We start with a nanobody seated against a PqqD family protein from Lactobacillales.

The target: MFELLLDTEFLTFSDQAVLVKEGYIFEINETGEEIIRMIIKGNDIDDIKLYLFEKFNVVDKHELDNDVDNFVEFLLKNELARRVL

The starting design: QVQLVESGGGSVQAGGSLRLSCAASGNTSSIKVFGWFRQAPGKEREGVAALLTPFQIKYYADSVKGRFTVSLDNAKNTVYLQMNSLKPEDTALYYCAAATTVISLLTLNPDDYDYWGQGTQVTVSA

In silico complex, binder last:
Amino acid sequence: MFELLLDTEFLTFSDQAVLVKEGYIFEINETGEEIIRMIIKGNDIDDIKLYLFEKFNVVDKHELDNDVDNFVEFLLKNELARRVL
Amino acid sequence: QVQLVESGGGSVQAGGSLRLSCAASGNTSSIKVFGWFRQAPGKEREGVAALLTPFQIKYYADSVKGRFTVSLDNAKNTVYLQMNSLKPEDTALYYCAAATTVISLLTLNPDDYDYWGQGTQVTVSA
């Protein structure tokens, strides 16, 4: 289970979603935006993987799962999110 | 192993634009992050932009925000740096870099990158 840290802001401008942490701005694409919205709603990583698998009719589930894991690892390494027990 | 080859450098007047390319080959599926760095004469190498694959999370140094855009063409294994509104202080040797692990982008730290290109020169005249 994951959550954005309290000081991580999620903002959407007319054509760009961003995460903001302590003045640092990370631009994210449409798929990344969907992942962030699912995290905010309290979905776990397995829920996210299932959603993307179904949405994109993914051929290689292992590659998708790894890509989602890397996205979450990025959030943790950049102190944008934390694990919640 | 990963090989990175930059191209697209050149000379341009201030206010102009250039697009740099970095073609990746070899074990390209291992690449998690691409970075662009630059080094002006007599200065230390500094980070310009980074991109996490494949969901393309992007981070830019303050000095280039709003002017530079990093992007990835997965089909060509090529990362681009679109440089607009160029200034004389953008003059530098520009390097492409790749990391095979998920790294922090906040510091744009060259030591976190595993593979480097040869560099392409960008010169912006007043």
């Amino acid at each position: 289970m994951f959550e954005l840290l309290l000081d991580t802001e999620f903002l959407t401008f007319s054509d760009q979603a961003v995460l903001v942490k302590e003045g640092y701005i990370f631009e994210i694409n449409e798929t990344g935006e969907e992942i962030i919205r699912m995290i905010i709603k309290g979905n776990d990583i397995d829920d996210i993987k299932l959603y993307l698998f179904e949405k994109f009719n993914v051929v290689d589930k292992h590659e998708l799962d790894n890509d989602v894991d890397n996205f979450v690892e990025f959030l943790l390494k950049n102190e944008l999110a934390r694990r919640v027990l | 192993q990963v090989q990175l080859v930059e191209s697209g450098g050149g000379s341009v007047q201030a206010g102009g634009s250039l697009r740099l390319s970095c073609a990746a080959s070899g074990n390209t599926s291992s690449i998690k992050v691409f970075g662009w760095f630059r080094q002006a004469p007599g200065k230390e190498r500094e980070g310009v932009a980074a991109l996490l694959t494949p969901f393309q999370i992007k981070y830019y140094a303050d000095s280039v925000k709003g002017r530079f855009t990093v992007s990835l063409d997965n089909a060509k294994n090529t990362v681009y740096l679109q440089m607009n509104s160029l200034k004389p202080e953008d003059t530098a040797l520009y390097y492409c870099a790749a990391a095979t692990t998920v790294i922090s982008l906040l510091t744009l730290n060259p030591d976190d990158y595993d593979y480097w290109g040869q560099g392409t020169q960008v010169t912006v005249s007043a």

Each effect comes from a model's rating of the predicted interface, so structures and outcomes are computed, not measured. Numbering runs sequentially along each chain, without an antibody scheme.

The nanobody's CDR2 loop sets Phe55 and Ile57 into a largely hydrophobic patch, while its Lys58 pairs backbone to backbone with a target strand. From CDR3, Val102 and Leu105 lean on the target helix carrying Phe74, and Leu106 meets the strand. Every step mutates the best design so far, which we call the template.

## Step 1: I57E

The binder's Ile57 lies against target Phe26, Ile28, Phe71 and Phe74. With glutamate there, the design comes out behind in the prediction. Glu57 keeps all those neighbours except Phe26, but burying a charge among them is probably costly.

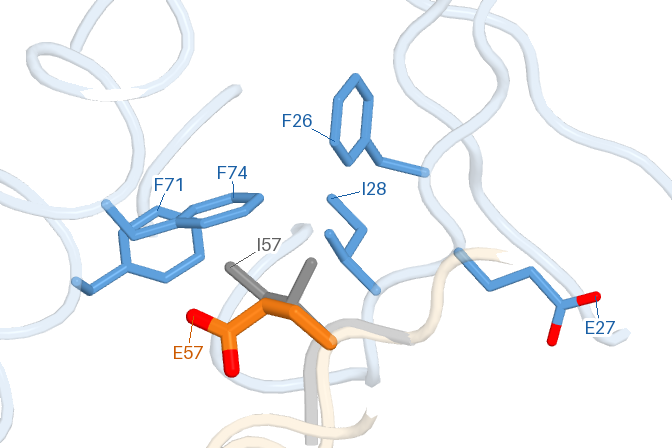
I57E beside target Phe26, Ile28, Phe71 and Phe74, with the old side chain gray, the new one orange and target residues blue. In every panel, a dashed line is a polar contact in that particular model; the description keeps to bonds found in a majority of the models.

## Step 2: P54A

Next, alanine replaces CDR2's Pro54, which touches target Asp67. This comes out far ahead in the prediction and becomes the template. Ala54 also reaches target Asn70, and the binder's Val102 gains a backbone hydrogen bond to target Lys77, though its Leu105 loses one to Asn78. Removing proline's rigid ring may let the loop settle against the helix.

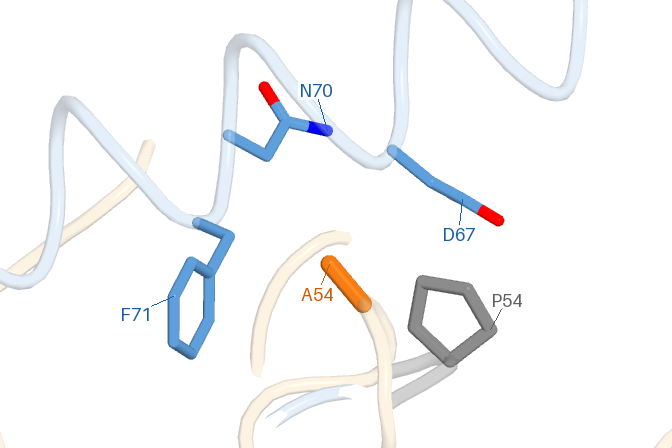
P54A near target Asp67, Asn70 and Phe71.

## Step 3: I57K

We return to Ile57, now touching target Ile28, Phe71 and Phe74, and try lysine. The prediction puts it far behind, with no reliable placement of the nanobody. This oily patch seems to resist charge of either sign.

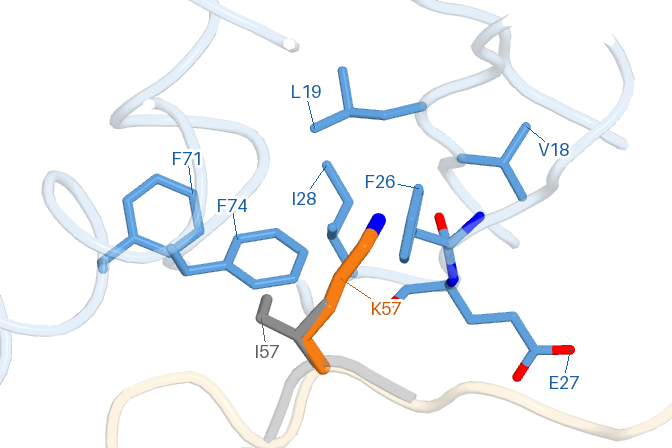
I57K laid onto the template's pose, among target Phe26, Ile28, Phe71 and Phe74.

## Step 4: I57V

The same isoleucine, with the same neighbours, becomes valine. It comes out ahead, and we keep it. Val57 regains target Phe26, the binder's Leu52 and Ala54 reach target Phe71, and the Leu105 hydrogen bond returns. A slightly smaller hydrophobic group may let the whole loop sit closer.

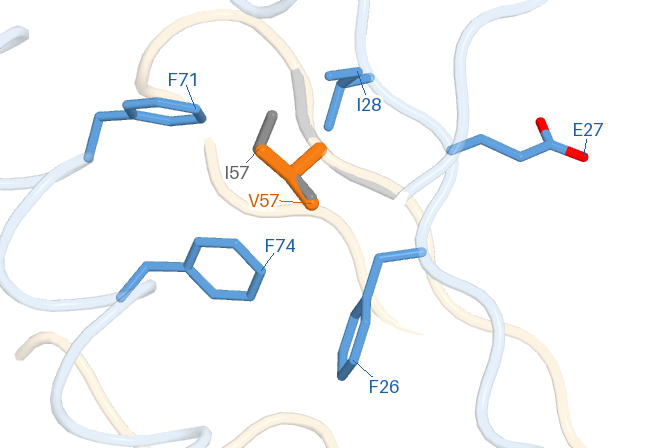
I57V among target Phe26, Ile28, Phe71 and Phe74.

## Step 5: A54H

The template's Ala54 rests on target Asp67, Asn70 and Phe71. Histidine in its place falls far behind in the prediction. It hydrogen bonds to Asp67 and Asn70 but loses Phe71, so the added bonds apparently cannot make up for a poorer fit.

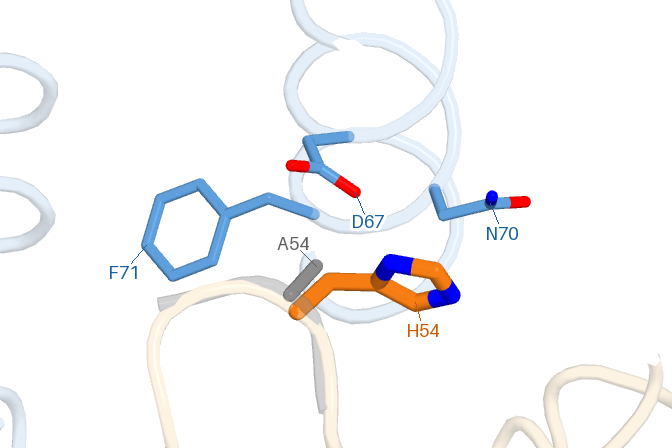
A54H beside target Asp67, Asn70 and Phe71.

## Step 6: F55R

CDR2's Phe55 nestles among target Thr31, Ile35, Asp67, Val68 and Phe71, its backbone hydrogen bonded to Asn29. Arginine comes out far behind, and the model cannot place the binder with confidence. A charged group likely suits this mostly nonpolar pocket poorly.

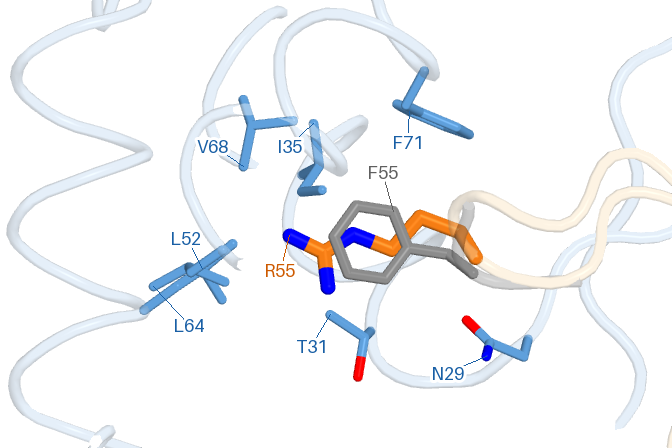
F55R laid onto the template's pose, near target Thr31, Ile35, Val68 and Phe71.

## Step 7: A54T/I103F

Here we mutate Ala54, on target Asp67, Asn70 and Phe71, along with CDR3's Ile103, which only grazes target Asn78. The pair lands far behind. Thr54 keeps alanine's neighbours and Phe103 merely brushes the target, while the binder's Leu52 loses target Phe71. Threonine's branch may displace the loop, but this step alone cannot separate the mutations.

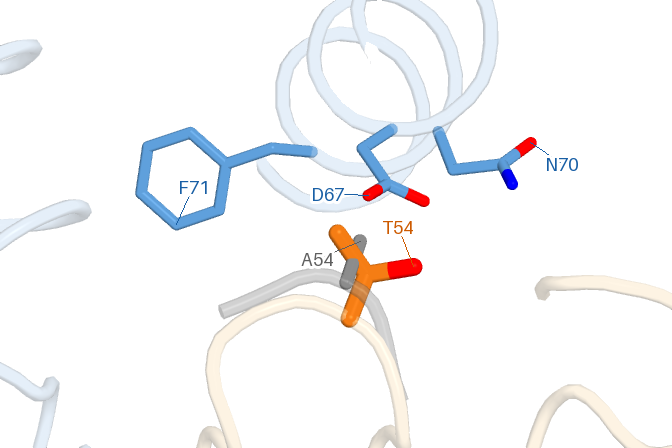
A54T near target Asp67, Asn70 and Phe71.

## Step 8: V57Y/I103H

Val57 sits among target Phe26, Ile28, Phe71 and Phe74, and changes together with the binder's peripheral Ile103. In the prediction, this variant finishes far behind. Its pose is uncertain. Tyrosine may overfill valine's space, although the histidine could contribute.

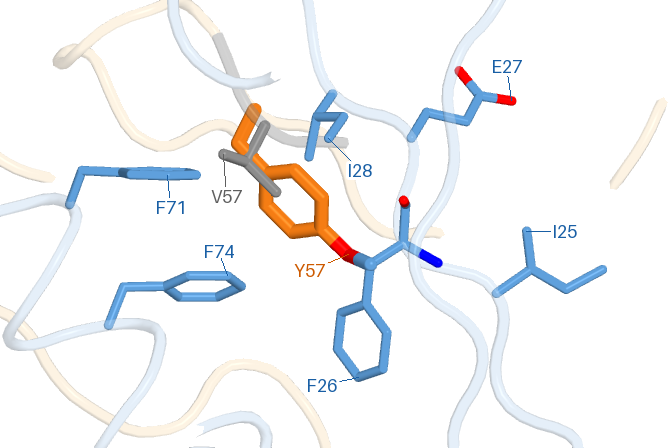
V57Y among target Phe26, Ile28, Phe71 and Phe74.

## Step 9: L52R/V102T

The binder's Leu52 touches target Phe71 and Phe74, and its Val102 touches Asn70, Glu73 and Phe74. Mutating both leaves the design far behind, without a dependable pose. Arginine against aromatic rings in a buried spot is a plausible cause, but neither mutation is tested alone.

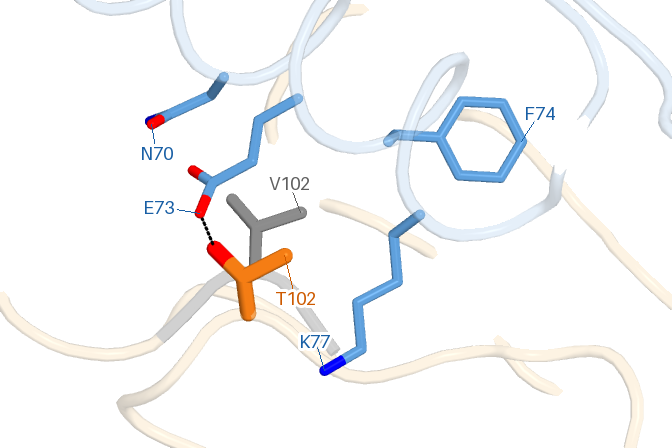
V102T beside target Asn70, Glu73, Phe74 and Lys77.

## Step 10: V102K

Now only Val102 changes, on that same stretch of helix. Lysine comes out about level, and the template stays. Lys102 makes no steady contact, but its neighbour Ile103 takes over target Asn70, Glu73 and Phe74. CDR3 seems able to shift and compensate.

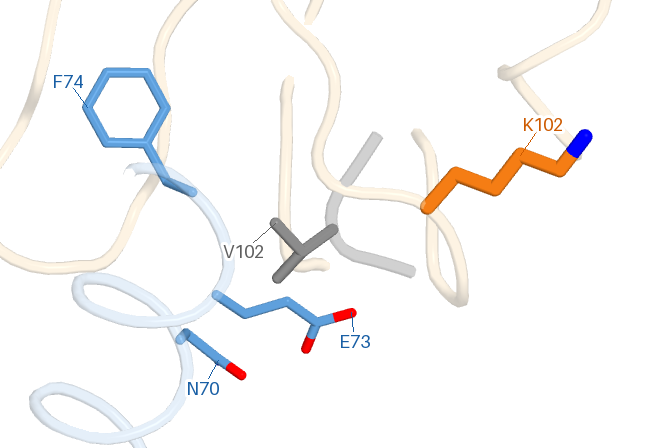
V102K near target Asn70, Glu73 and Phe74.

## Step 11: A54Y

Tyrosine replaces Ala54 against target Asp67, Asn70 and Phe71. The prediction places it behind the template. The ring adds target Phe74, but the binder's Leu52 loses Phe71 and its Val57 loses Phe26. Tyrosine's reach may come at the expense of the packing around it.

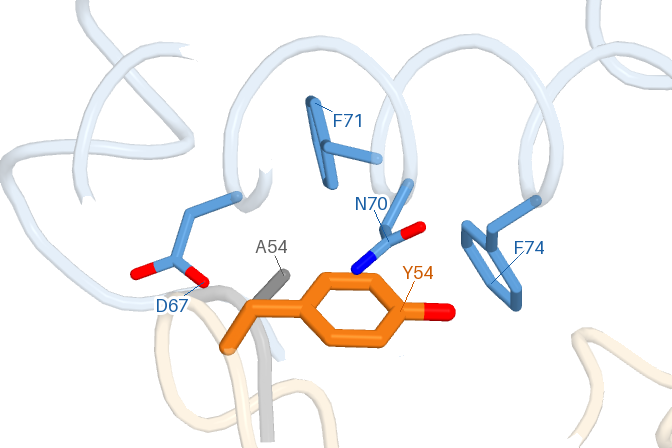
A54Y beside target Asp67, Asn70, Phe71 and Phe74.

## Step 12: A54T

The same alanine, on the same helix, now becomes threonine with nothing else changed. It comes out far behind, so this mutation is enough to account for step 7. Thr54 keeps alanine's contacts, but the binder's Leu52 loses target Phe71 and its Phe55 loses Val68. Since the larger tyrosine costs less, shape probably matters as well as size.

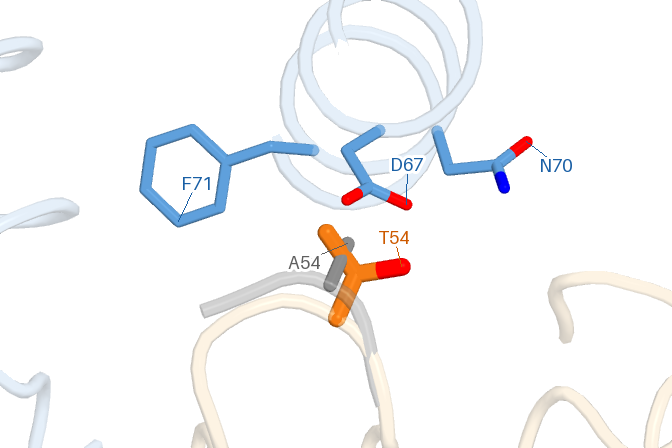
A54T against target Asp67, Asn70 and Phe71.

## Step 13: K58R/V102H

The binder's Lys58 pairs with the backbone of target Glu27, while its Val102 lies on Asn70, Glu73 and Phe74. The double mutation roughly ties with the template and is not kept. Arg58 retains the pairing and adds a salt bridge to Glu27 and a hydrogen bond to target Gln16, while His102 lacks the Phe74 contact. Gains and losses may cancel, or both may be minor.

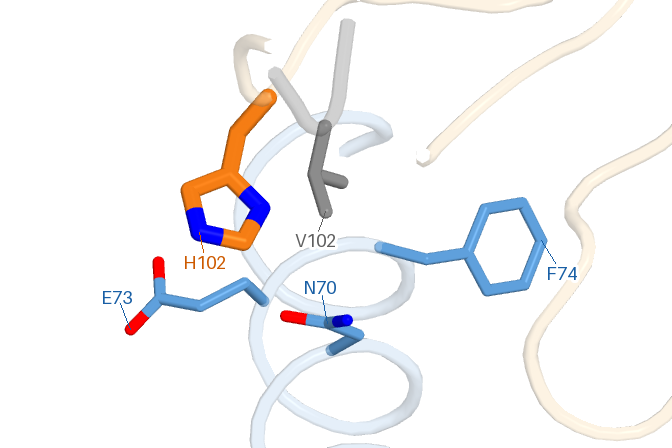
V102H near target Asn70, Glu73 and Phe74.

## Step 14: F55T

Back in the pocket lined by target Ile35, Val68 and Phe71, we swap Phe55 for threonine. The design drops far behind in the prediction, with no trustworthy pose. A small polar side chain presumably leaves the pocket unfilled.

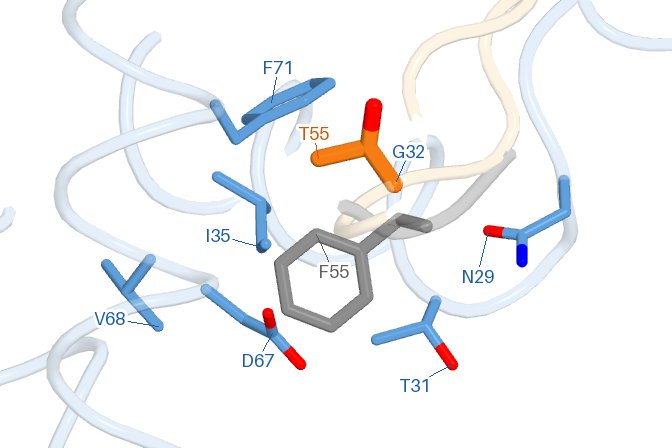
F55T laid onto the template's pose, near target Thr31, Ile35, Val68 and Phe71.

## Step 15: F55R/Q56N

The pocket's phenylalanine becomes arginine again, and the binder's Gln56, which skims target Glu27 and Asn29, becomes asparagine. Together they come out far behind, and the placement is unreliable. Arginine did as much alone, so shortening its neighbour offers no evident rescue.

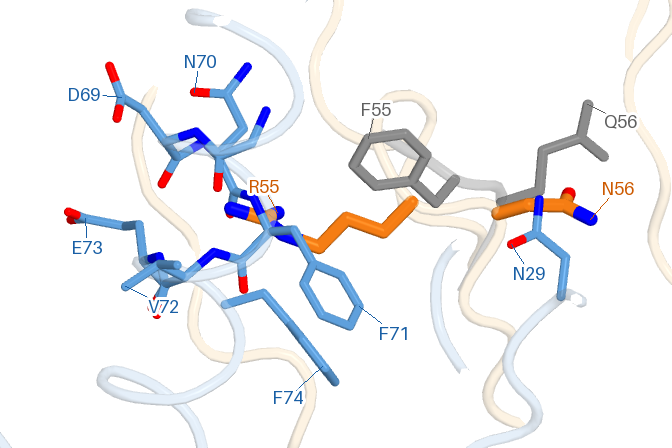
F55R/Q56N laid onto the template's pose, near target Asn29, Val68 and Phe71.

## Step 16: A54K/V102A

Both binder residues face one target helix, Ala54 at Asp67, Asn70 and Phe71, and Val102 at Asn70, Glu73 and Phe74. The prediction leaves this pair far behind and settles on no clear pose. Earlier results at position 54 cast suspicion on lysine, though trimming valine may also matter.

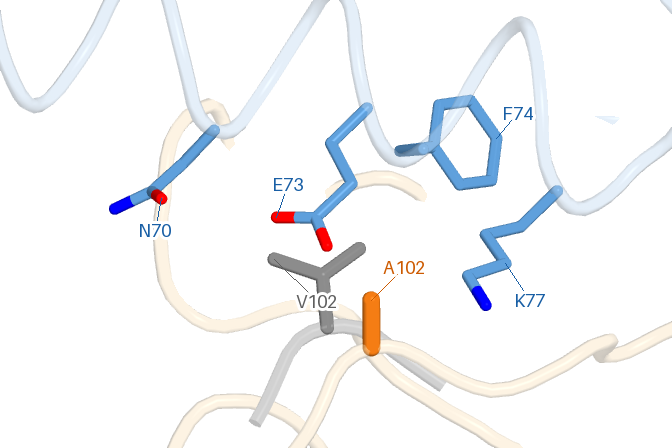
V102A beside target Asn70, Glu73, Phe74 and Lys77.

## Step 17: S104Y/L106W

In CDR3, Ser104 hydrogen bonds to target Asn78, and Leu106 rests on target Tyr24 and Phe26. Making both aromatic brings the design out ahead, and it becomes the template. Tyr104 trades the hydrogen bond for contact with target Lys77, while Trp106 keeps leucine's partners. The binder's Tyr60 now touches target Glu27, and its Ile103 gains a backbone hydrogen bond to Asn78. Broader rings may cover this surface better, though we cannot credit either alone.

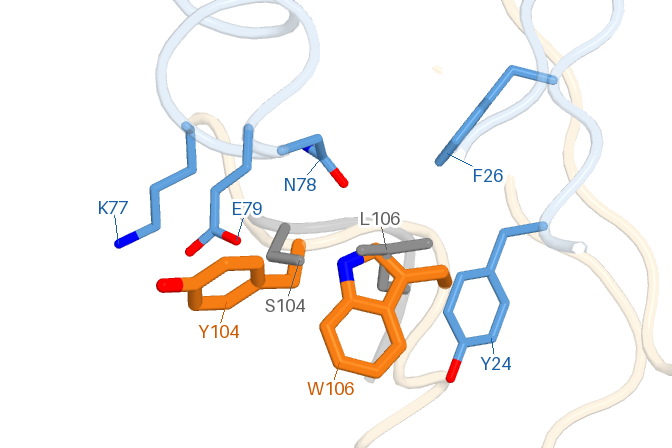
S104Y/L106W near target Tyr24, Phe26, Lys77 and Asn78.

## What this target wants

The best design carries P54A/I57V/S104Y/L106W. It comes out far ahead of the start, with a confidently predicted interface.

Its sequence: QVQLVESGGGSVQAGGSLRLSCAASGNTSSIKVFGWFRQAPGKEREGVAALLTAFQVKYYADSVKGRFTVSLDNAKNTVYLQMNSLKPEDTALYYCAAATTVIYLWTLNPDDYDYWGQGTQVTVSA

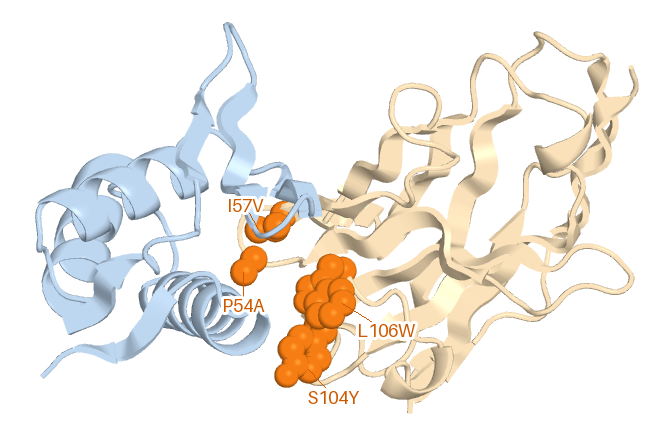
The final complex, with the target pale blue, the binder pale orange and side chains that differ from the start as orange spheres.

The predictions favor a closely fitted, hydrophobic CDR2 over target Phe71 and Phe74: alanine at binder position 54, phenylalanine filling the pocket at 55 and valine at 57, with Leu52 alongside and the backbone of 58 paired to the target strand. In CDR3, they tolerate lysine at 102 and favor Tyr104 and Trp106 together.

They disfavor charge at binder positions 55 and 57, a small polar residue at 55, and every alternative to alanine tried at 54. Extra hydrogen bonds alone are a poor guide here, since the predictions seem to reward the fit of the hydrophobic core first.